Q: The target is the ancillary SecYEG translocon subunit from Gammaproteobacteria.

Target sequence: MADKDIPAQIHFAEDEDIEKLKHWWKRNGTGIIAGLVIGVTAVAGINGWRVYSEHQAEKASALYRQMMGAAQANQSTAATTTATELLDKHGSSGYADIALLMLSRLAVERGNTSEAQDYLRRIVGDSKDPALRHTARLRLGLLALETGDLAAIEQLAAADSASAFVSQYQELLGDSYASKQRWDEAEAAYDRALAELPGNSLSTRLLTAKRNMTRKSARVQ

Starting minibinder sequence: MLLKMIEELKKENDDDDDDDDDLDEVVELLIEVYEAGANDPDSVFSGRNLVPLFRLYKSRRKEQ

The two are predicted to dock like this:
């Protein structure tokens, strides 16, 4: 091909290529721009949410460490203030349940059983962790035992009866029956609790002691 | 709470002069739970789990 004869063909071919590009753009350009805008907006939104979420998680973690530090130093007022702030400002964080447990413990230490129960009920209602819900239920049961509320304890024990917590619920029932001098029912509950425990644990020794003393009390009656 | 229960049981043992195997078992268990819970932030609830054992022991003593 001679370059001298091709300038018109090259120019004509370049004009044809430009015209194909213009047609292609007219046909597809709106879709490409829309796709780019959507893609950039999605990336910006995801990154913005990630930065916001990471910053909130850092704040929640800092409050958690401050709460635990105050608790370890036996600074009950500081621990309460920090736990309340963690719950109020970061109630959806993974530390919210721990703040509720701390607040319930501190309320029991002040002798405010009703306040402690309210915190524990929030864990039962709101926690996504089944183990924490069971822990809160068992603590509610311990507080209900002080008032002799067997019906409340029976309702707590009926929840999730297939769990690894059956032994602890049965112990709580046994304690409640014993407090009402219903010795046969107490012993049966303690026997059910013992059936689920290893033979030499501290929990097994404690339950064995409770069951044996229940048997001695039943024999007198 | 646990320390108070341990002290009460020791005071009762001194007063009675009895070799009570059940008392020794209860005191040992209370001390073991107290020592296990010394660094437990939830020790106030762990101690409450031992109150029924303490009451069962006191109920047995009442029968005597």

All structures and binding effects here are computed predictions, with no laboratory measurement behind them.

What does V33F, in the binder's second helix, do?

A: It is predicted to improve binding greatly. The binder's Val33 touches only the target's Leu202, whereas Phe33 reaches both Leu202 and Leu206. The larger ring probably covers this hydrophobic patch more fully. This design becomes the baseline, on which further mutations are made.

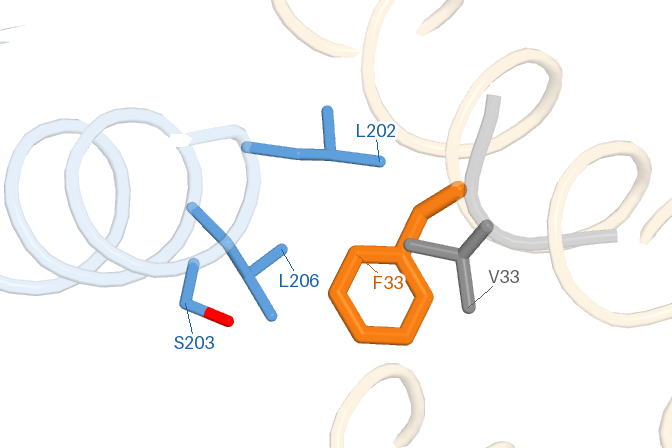
V33F beside target Leu202, Ser203 and Leu206, with the old side chain in gray, the new one in orange and target residues in blue. Dashes in these pictures mark polar contacts in a single prediction; only those that persist from model to model count as bonds in the text.

Q: What about P41L, in the loop before the binder's third helix?

A: This design is expected to be a far weaker binder, so the baseline stays. Proline rests against the target's Arg105, while leucine meets Met68 instead. Binder Phe45 and Arg48 also lose touch with target Ser104 and Leu143, respectively, suggesting that the rigid proline helps position the helix that follows.

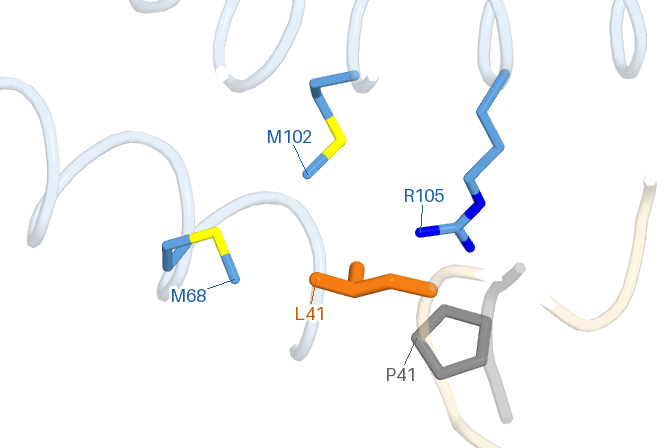
P41L with target Met68, Met102 and Arg105.

Q: How do D22E, E32D, P41H and L53A fare together?

A: They are predicted to impair binding and are dropped. Binder Glu22 keeps the salt bridge to target Lys216, but the shorter Asp32 loses the one to target Arg205, and His41 has no stable partner. Binder Ala53 touches target Leu206 and Lys210, where leucine touched Ala209 and Lys210. No single mutation can be blamed.

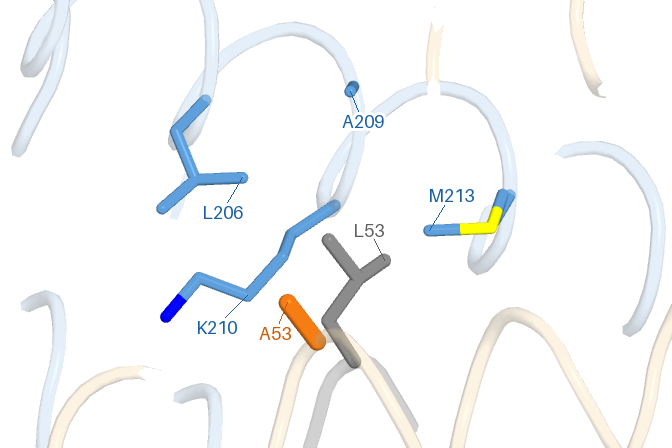
L53A with target Leu206, Ala209, Lys210 and Met213.

Q: And D22E alone?

A: Predicted binding is essentially unchanged. Either acid at this second-helix position forms a salt bridge with the target's Lys216, so the extra length seems to matter little. The baseline keeps Asp22.

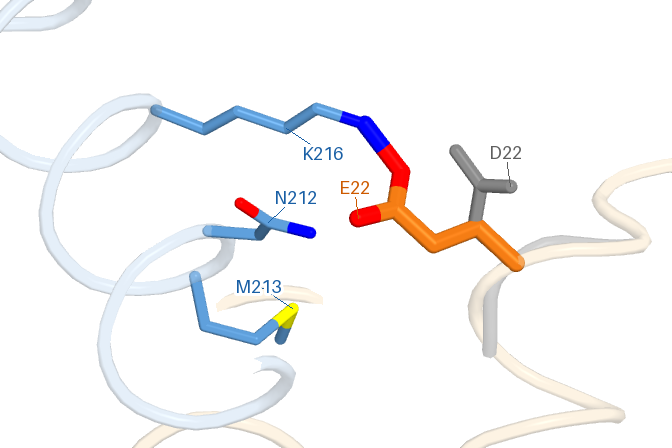
D22E with target Asn212, Met213 and Lys216.

Q: What happens with D22S, L29Y, E32D and R60S?

A: The design is far inferior by the score and is set aside. Binder Ser22 and Asp32 give up the salt bridges to target Lys216 and Arg205, and Tyr29 lies against target Leu202 instead of Arg205 and Leu206. Binder Ser60 removes a positive charge near target Lys216 and adds a backbone hydrogen bond to Ser217. The lost bridges may outweigh that relief, though the effects are not separated.

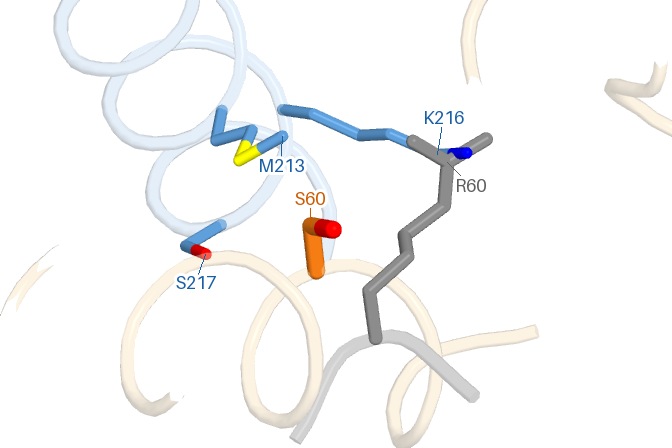
R60S with target Met213, Lys216 and Ser217.

Q: What does N49R do in the binder's third helix?

A: It is expected to make a stronger binder. Asparagine hydrogen-bonds to the target's Glu171 and Lys210. Arginine keeps the backbone bond to Lys210, forms a salt bridge with Glu171, hydrogen-bonds to Ser203 and lies along Leu206. A long side chain with a positive tip plausibly suits a site where an acid sits beside hydrophobic surface. N49R joins V33F in the baseline.

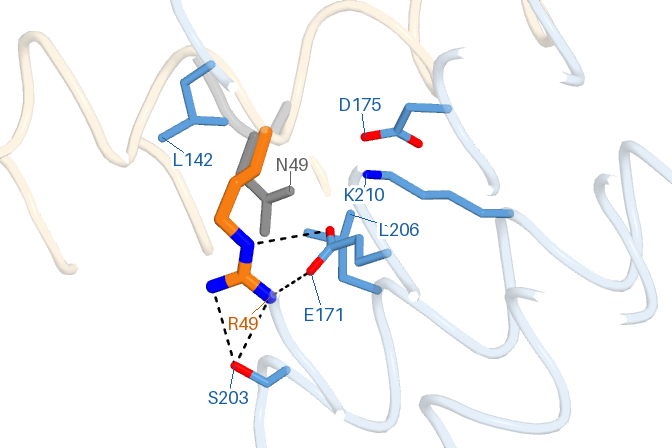
N49R with target Glu171, Ser203, Leu206 and Lys210.

Q: How about V26A, V44I, F45W and R48K?

A: This set is predicted to impair binding, and the baseline stands. Binder Ala26 no longer reaches target Met213, and Ile44 trades target Glu109 for Arg105. Binder Trp45 gains target Leu142 but leaves Ser104, Arg105 and Leu120, while Lys48 on the binder preserves the salt bridge to target Glu146. Any of these changes could contribute.

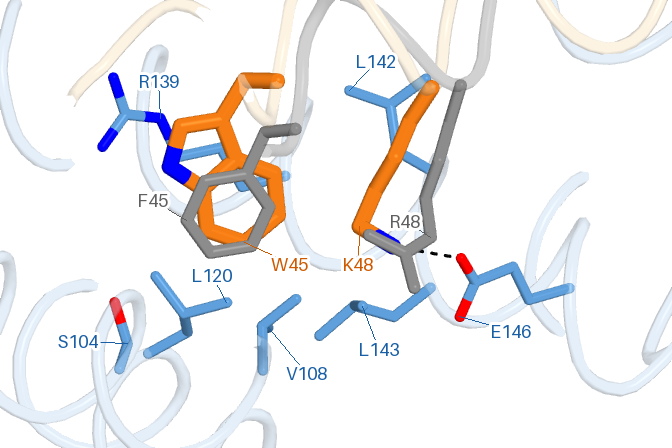
F45W and R48K with target Val108, Arg139, Leu142, Leu143 and Glu146.

Q: What does F45W do by itself?

A: It is inferior by the score, so the baseline keeps Phe45. From the third helix, that ring nestles among the target's Ser104, Arg105, Val108, Leu120, Arg139 and Leu143. Tryptophan again gains Leu142 at the expense of Ser104, Arg105 and Leu120. In this setting, the bulkier ring seems to fit the pocket less well.

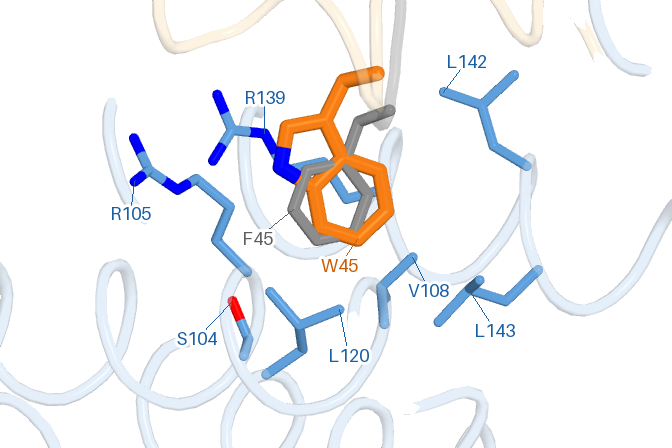
F45W with target Ser104, Arg105, Val108, Leu120, Arg139, Leu142 and Leu143.

Q: How does P41L fare now that the binder has Arg49?

A: A weaker binder is expected, and proline stays. Leucine touches the target's Met68 and makes a backbone hydrogen bond to Arg105, but the snug contact between proline and Arg105 is gone. Farther away, binder Leu23 and Arg60 part from target Met213, and new contacts along the second helix apparently do not compensate.

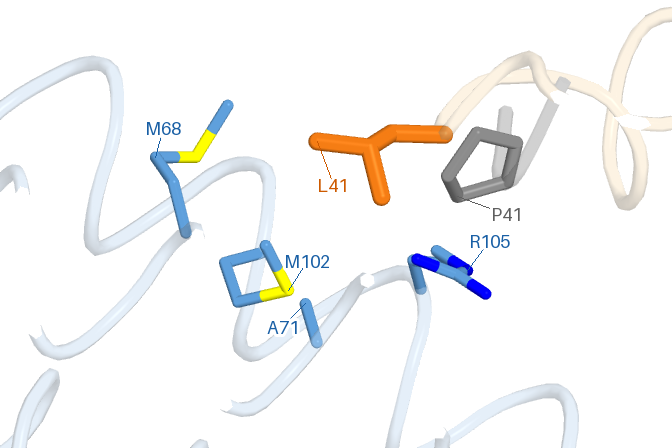
P41L with target Met68, Ala71, Met102 and Arg105.

Q: What comes of E32W, F45Q, R48S and R49T?

A: They are predicted to impair binding severely and are discarded. The binder cannot be placed reliably on the target, so its new contacts are unknown. The replaced residues supplied salt bridges to target Arg205, Glu146 and Glu171, along with the ring in the pocket. Removing them together probably leaves too little to anchor the binder.

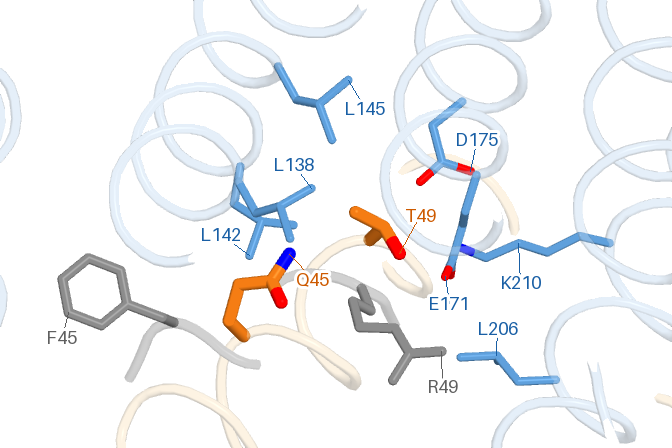
F45Q and R49T, laid onto the earlier design's pose, with target Leu142, Glu171, Leu206 and Lys210.

Q: And L23V, E32A, F45M and P52S?

A: By the score, this design is far inferior to the baseline and does not replace it. Binder Met45 touches only target Leu142, abandoning the phenylalanine's pocket contacts. Binder Val23 loses target Met213, and Ala32 cannot form the salt bridge to target Arg205. Binder Ser52 adds hydrogen bonds to target Asp175 and Lys210, but the combined losses appear to dominate.

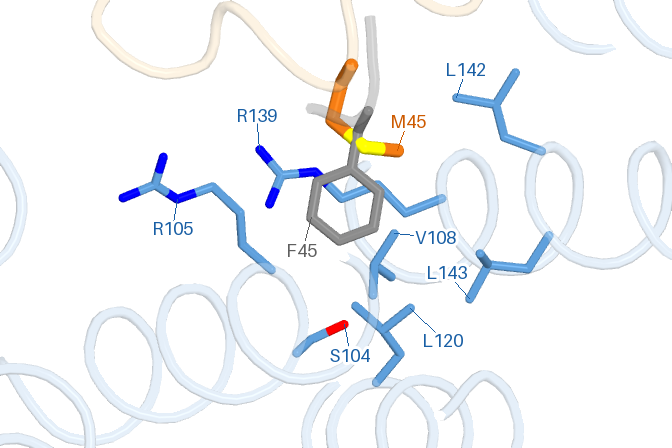
F45M with target Arg105, Val108, Leu120, Arg139, Leu142 and Leu143.

Q: What is the effect of R48K alone?

A: It is predicted to impair binding, so the binder keeps Arg48. Both side chains lie against the target's Leu142 and Leu143 and form a salt bridge with Glu146. With only small shifts elsewhere, the contacts do not explain the difference.

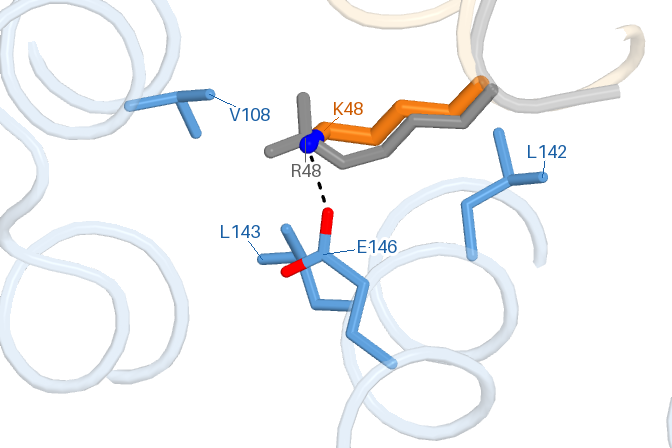
R48K with target Val108, Leu142, Leu143 and Glu146.

Q: What about L29V, F33T, P41L and V44I?

A: The result is expected to be a weaker binder and is not kept. Binder Thr33 holds target Leu202 but loses Leu206, and Leu41 on the binder again swaps target Arg105 for Met68. Binder Val29 and Ile44 add contacts with target Leu206 and Arg105, respectively. The earlier single mutations make positions 33 and 41 the likely causes, although this design isolates neither.

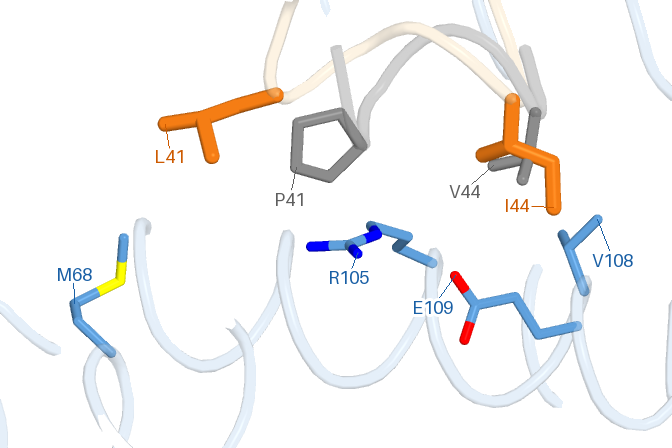
V44I and P41L with target Met68, Arg105, Val108 and Glu109.

Q: What does L56M do, farther along the binder's third helix?

A: It is about level with the baseline by the score, and Leu56 stays. Methionine keeps leucine's contacts with the target's Trp183 and Met213 and adds Lys210. Either hydrophobic side chain seems adequate here.

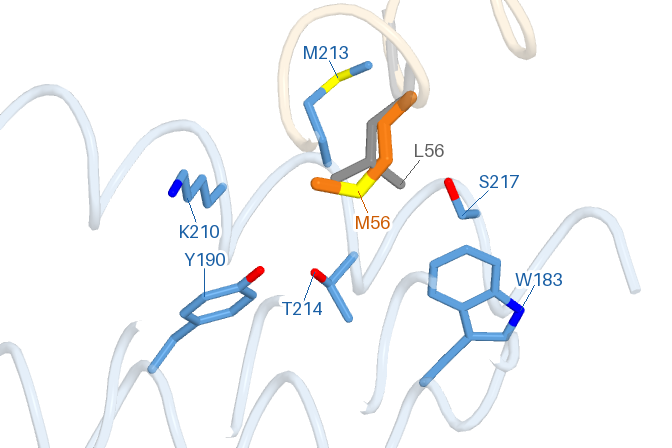
L56M with target Trp183, Lys210 and Met213.

Q: How do D19K, V44I, F45W and R60Y fare together?

A: They are predicted to improve binding, and all four enter the baseline. Binder Tyr60 keeps contact with target Met213 and Lys216, reaches Val220, and removes the positive charge that arginine held near Lys216. Binder Ile44 sits against target Arg105 and Val108, and Trp45 against target Val108, Arg139, Leu142 and Leu143. Position 19, in a binder loop, has no lasting contact before or after.

Since F45W alone is unfavorable, the other mutations presumably offset its cost or alter its fit. R60Y offers a plausible explanation, but no design isolates it.

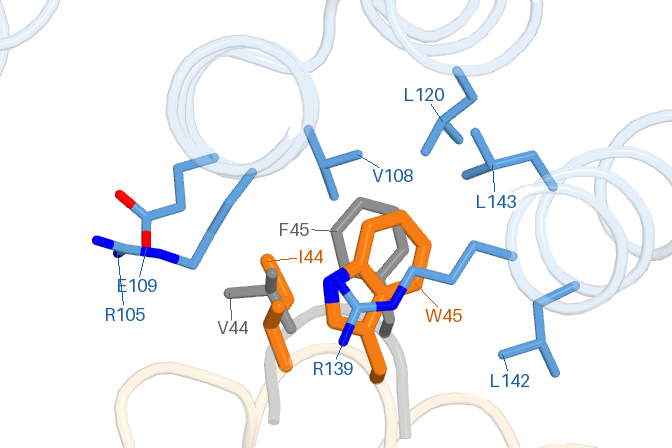
F45W and V44I with target Arg105, Val108, Glu109, Arg139, Leu142 and Leu143.

Q: What does P41L do on this baseline?

A: It is inferior by the score, so Pro41 remains. Leucine makes a backbone hydrogen bond to the target's Arg105 in place of proline's close packing there. As before, proline's shape or stiffness seems to be worth more than what leucine offers.

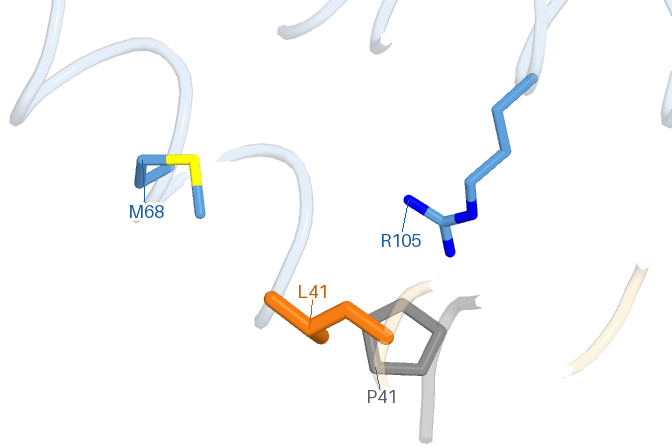
P41L with target Met68 and Arg105.

Q: And F33V, which restores the starting residue?

A: The reversal is predicted to impair binding and is not adopted. Valine only grazes the target's Leu202 and misses Leu206, which also loses its contact with binder Leu29. This supports the idea that position 33 needs enough bulk to span both target leucines.

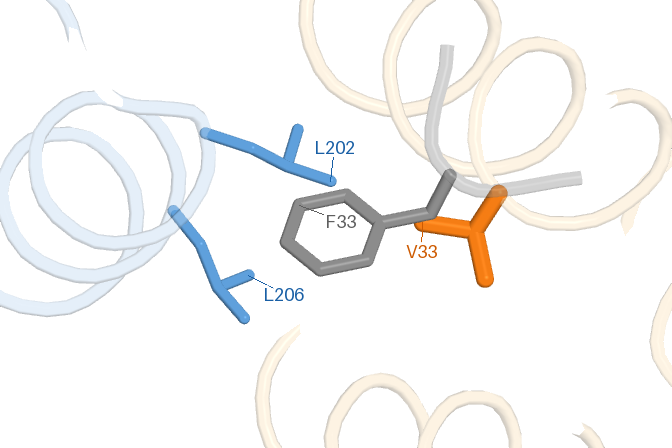
F33V with target Leu202 and Leu206.

Q: What happens with V26I, E28G, E32R and Y60F?

A: A much weaker binder is expected, leaving the baseline unchanged. Binder Arg32 puts a positive charge beside target Arg205, where glutamate formed a salt bridge, and loses target Leu202. Binder Gly28 gives up a faint contact with that arginine and may destabilize its own helix. Binder Ile26 and Phe60 keep their predecessors' partners. Charge repulsion is a likely contributor, but it is not examined alone.

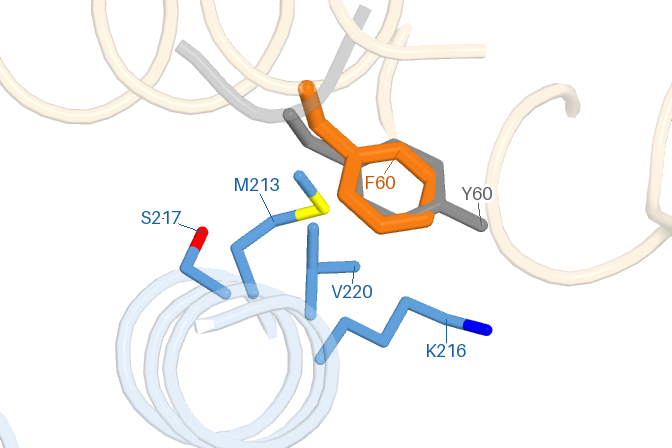
Y60F with target Met213, Lys216, Ser217 and Val220.

Q: Which design is best overall?

A: It is the one carrying D19K, V33F, V44I, F45W, N49R and R60Y. It is far superior to the start by the score, and its interface is predicted with confidence.

Final sequence: MLLKMIEELKKENDDDDDKDDDLDEVVELLIEFYEAGANDPDSIWSGRRLVPLFRLYKSYRKEQ

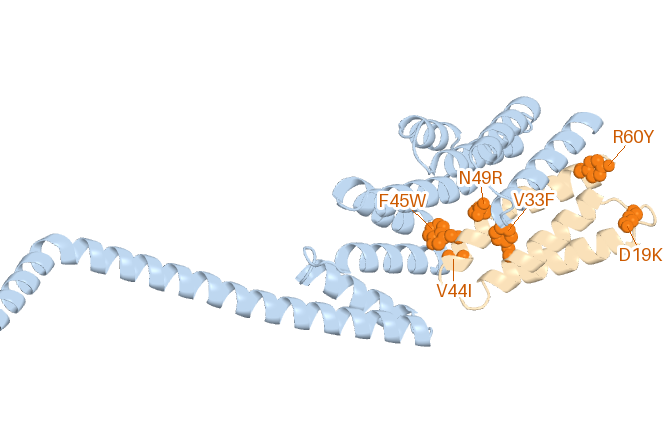
The final complex, with the target in pale blue, the binder in pale orange and side chains that differ from the start as orange spheres.

Q: What does this target want from a binder?

A: The predictions favor two helices that lay hydrophobic side chains on the target, flanked by complementary charges. The clearest preferences are phenylalanine at binder position 33, spanning target Leu202 and Leu206, and arginine at 49, pairing with target Glu171. They also favor proline at binder position 41, against target Arg105, and arginine over lysine at 48, by target Glu146.

Binder position 45 appears to need an aromatic ring among target Val108, Arg139 and Leu143. Phenylalanine is preferred in the direct comparison, and tryptophan comes out ahead only alongside D19K, V44I and R60Y. On less direct evidence, the predictions favor glutamate at binder position 32 for target Arg205, either acid at 22 for target Lys216, and hydrophobic residues at 23, 26 and 56 around target Met213, with tyrosine at 60 extending that patch to target Val220.

They disfavor replacing the loop proline or shrinking position 33, as well as combinations that remove the ring at 45, strip away salt bridges or set a positive charge against the target's Arg205.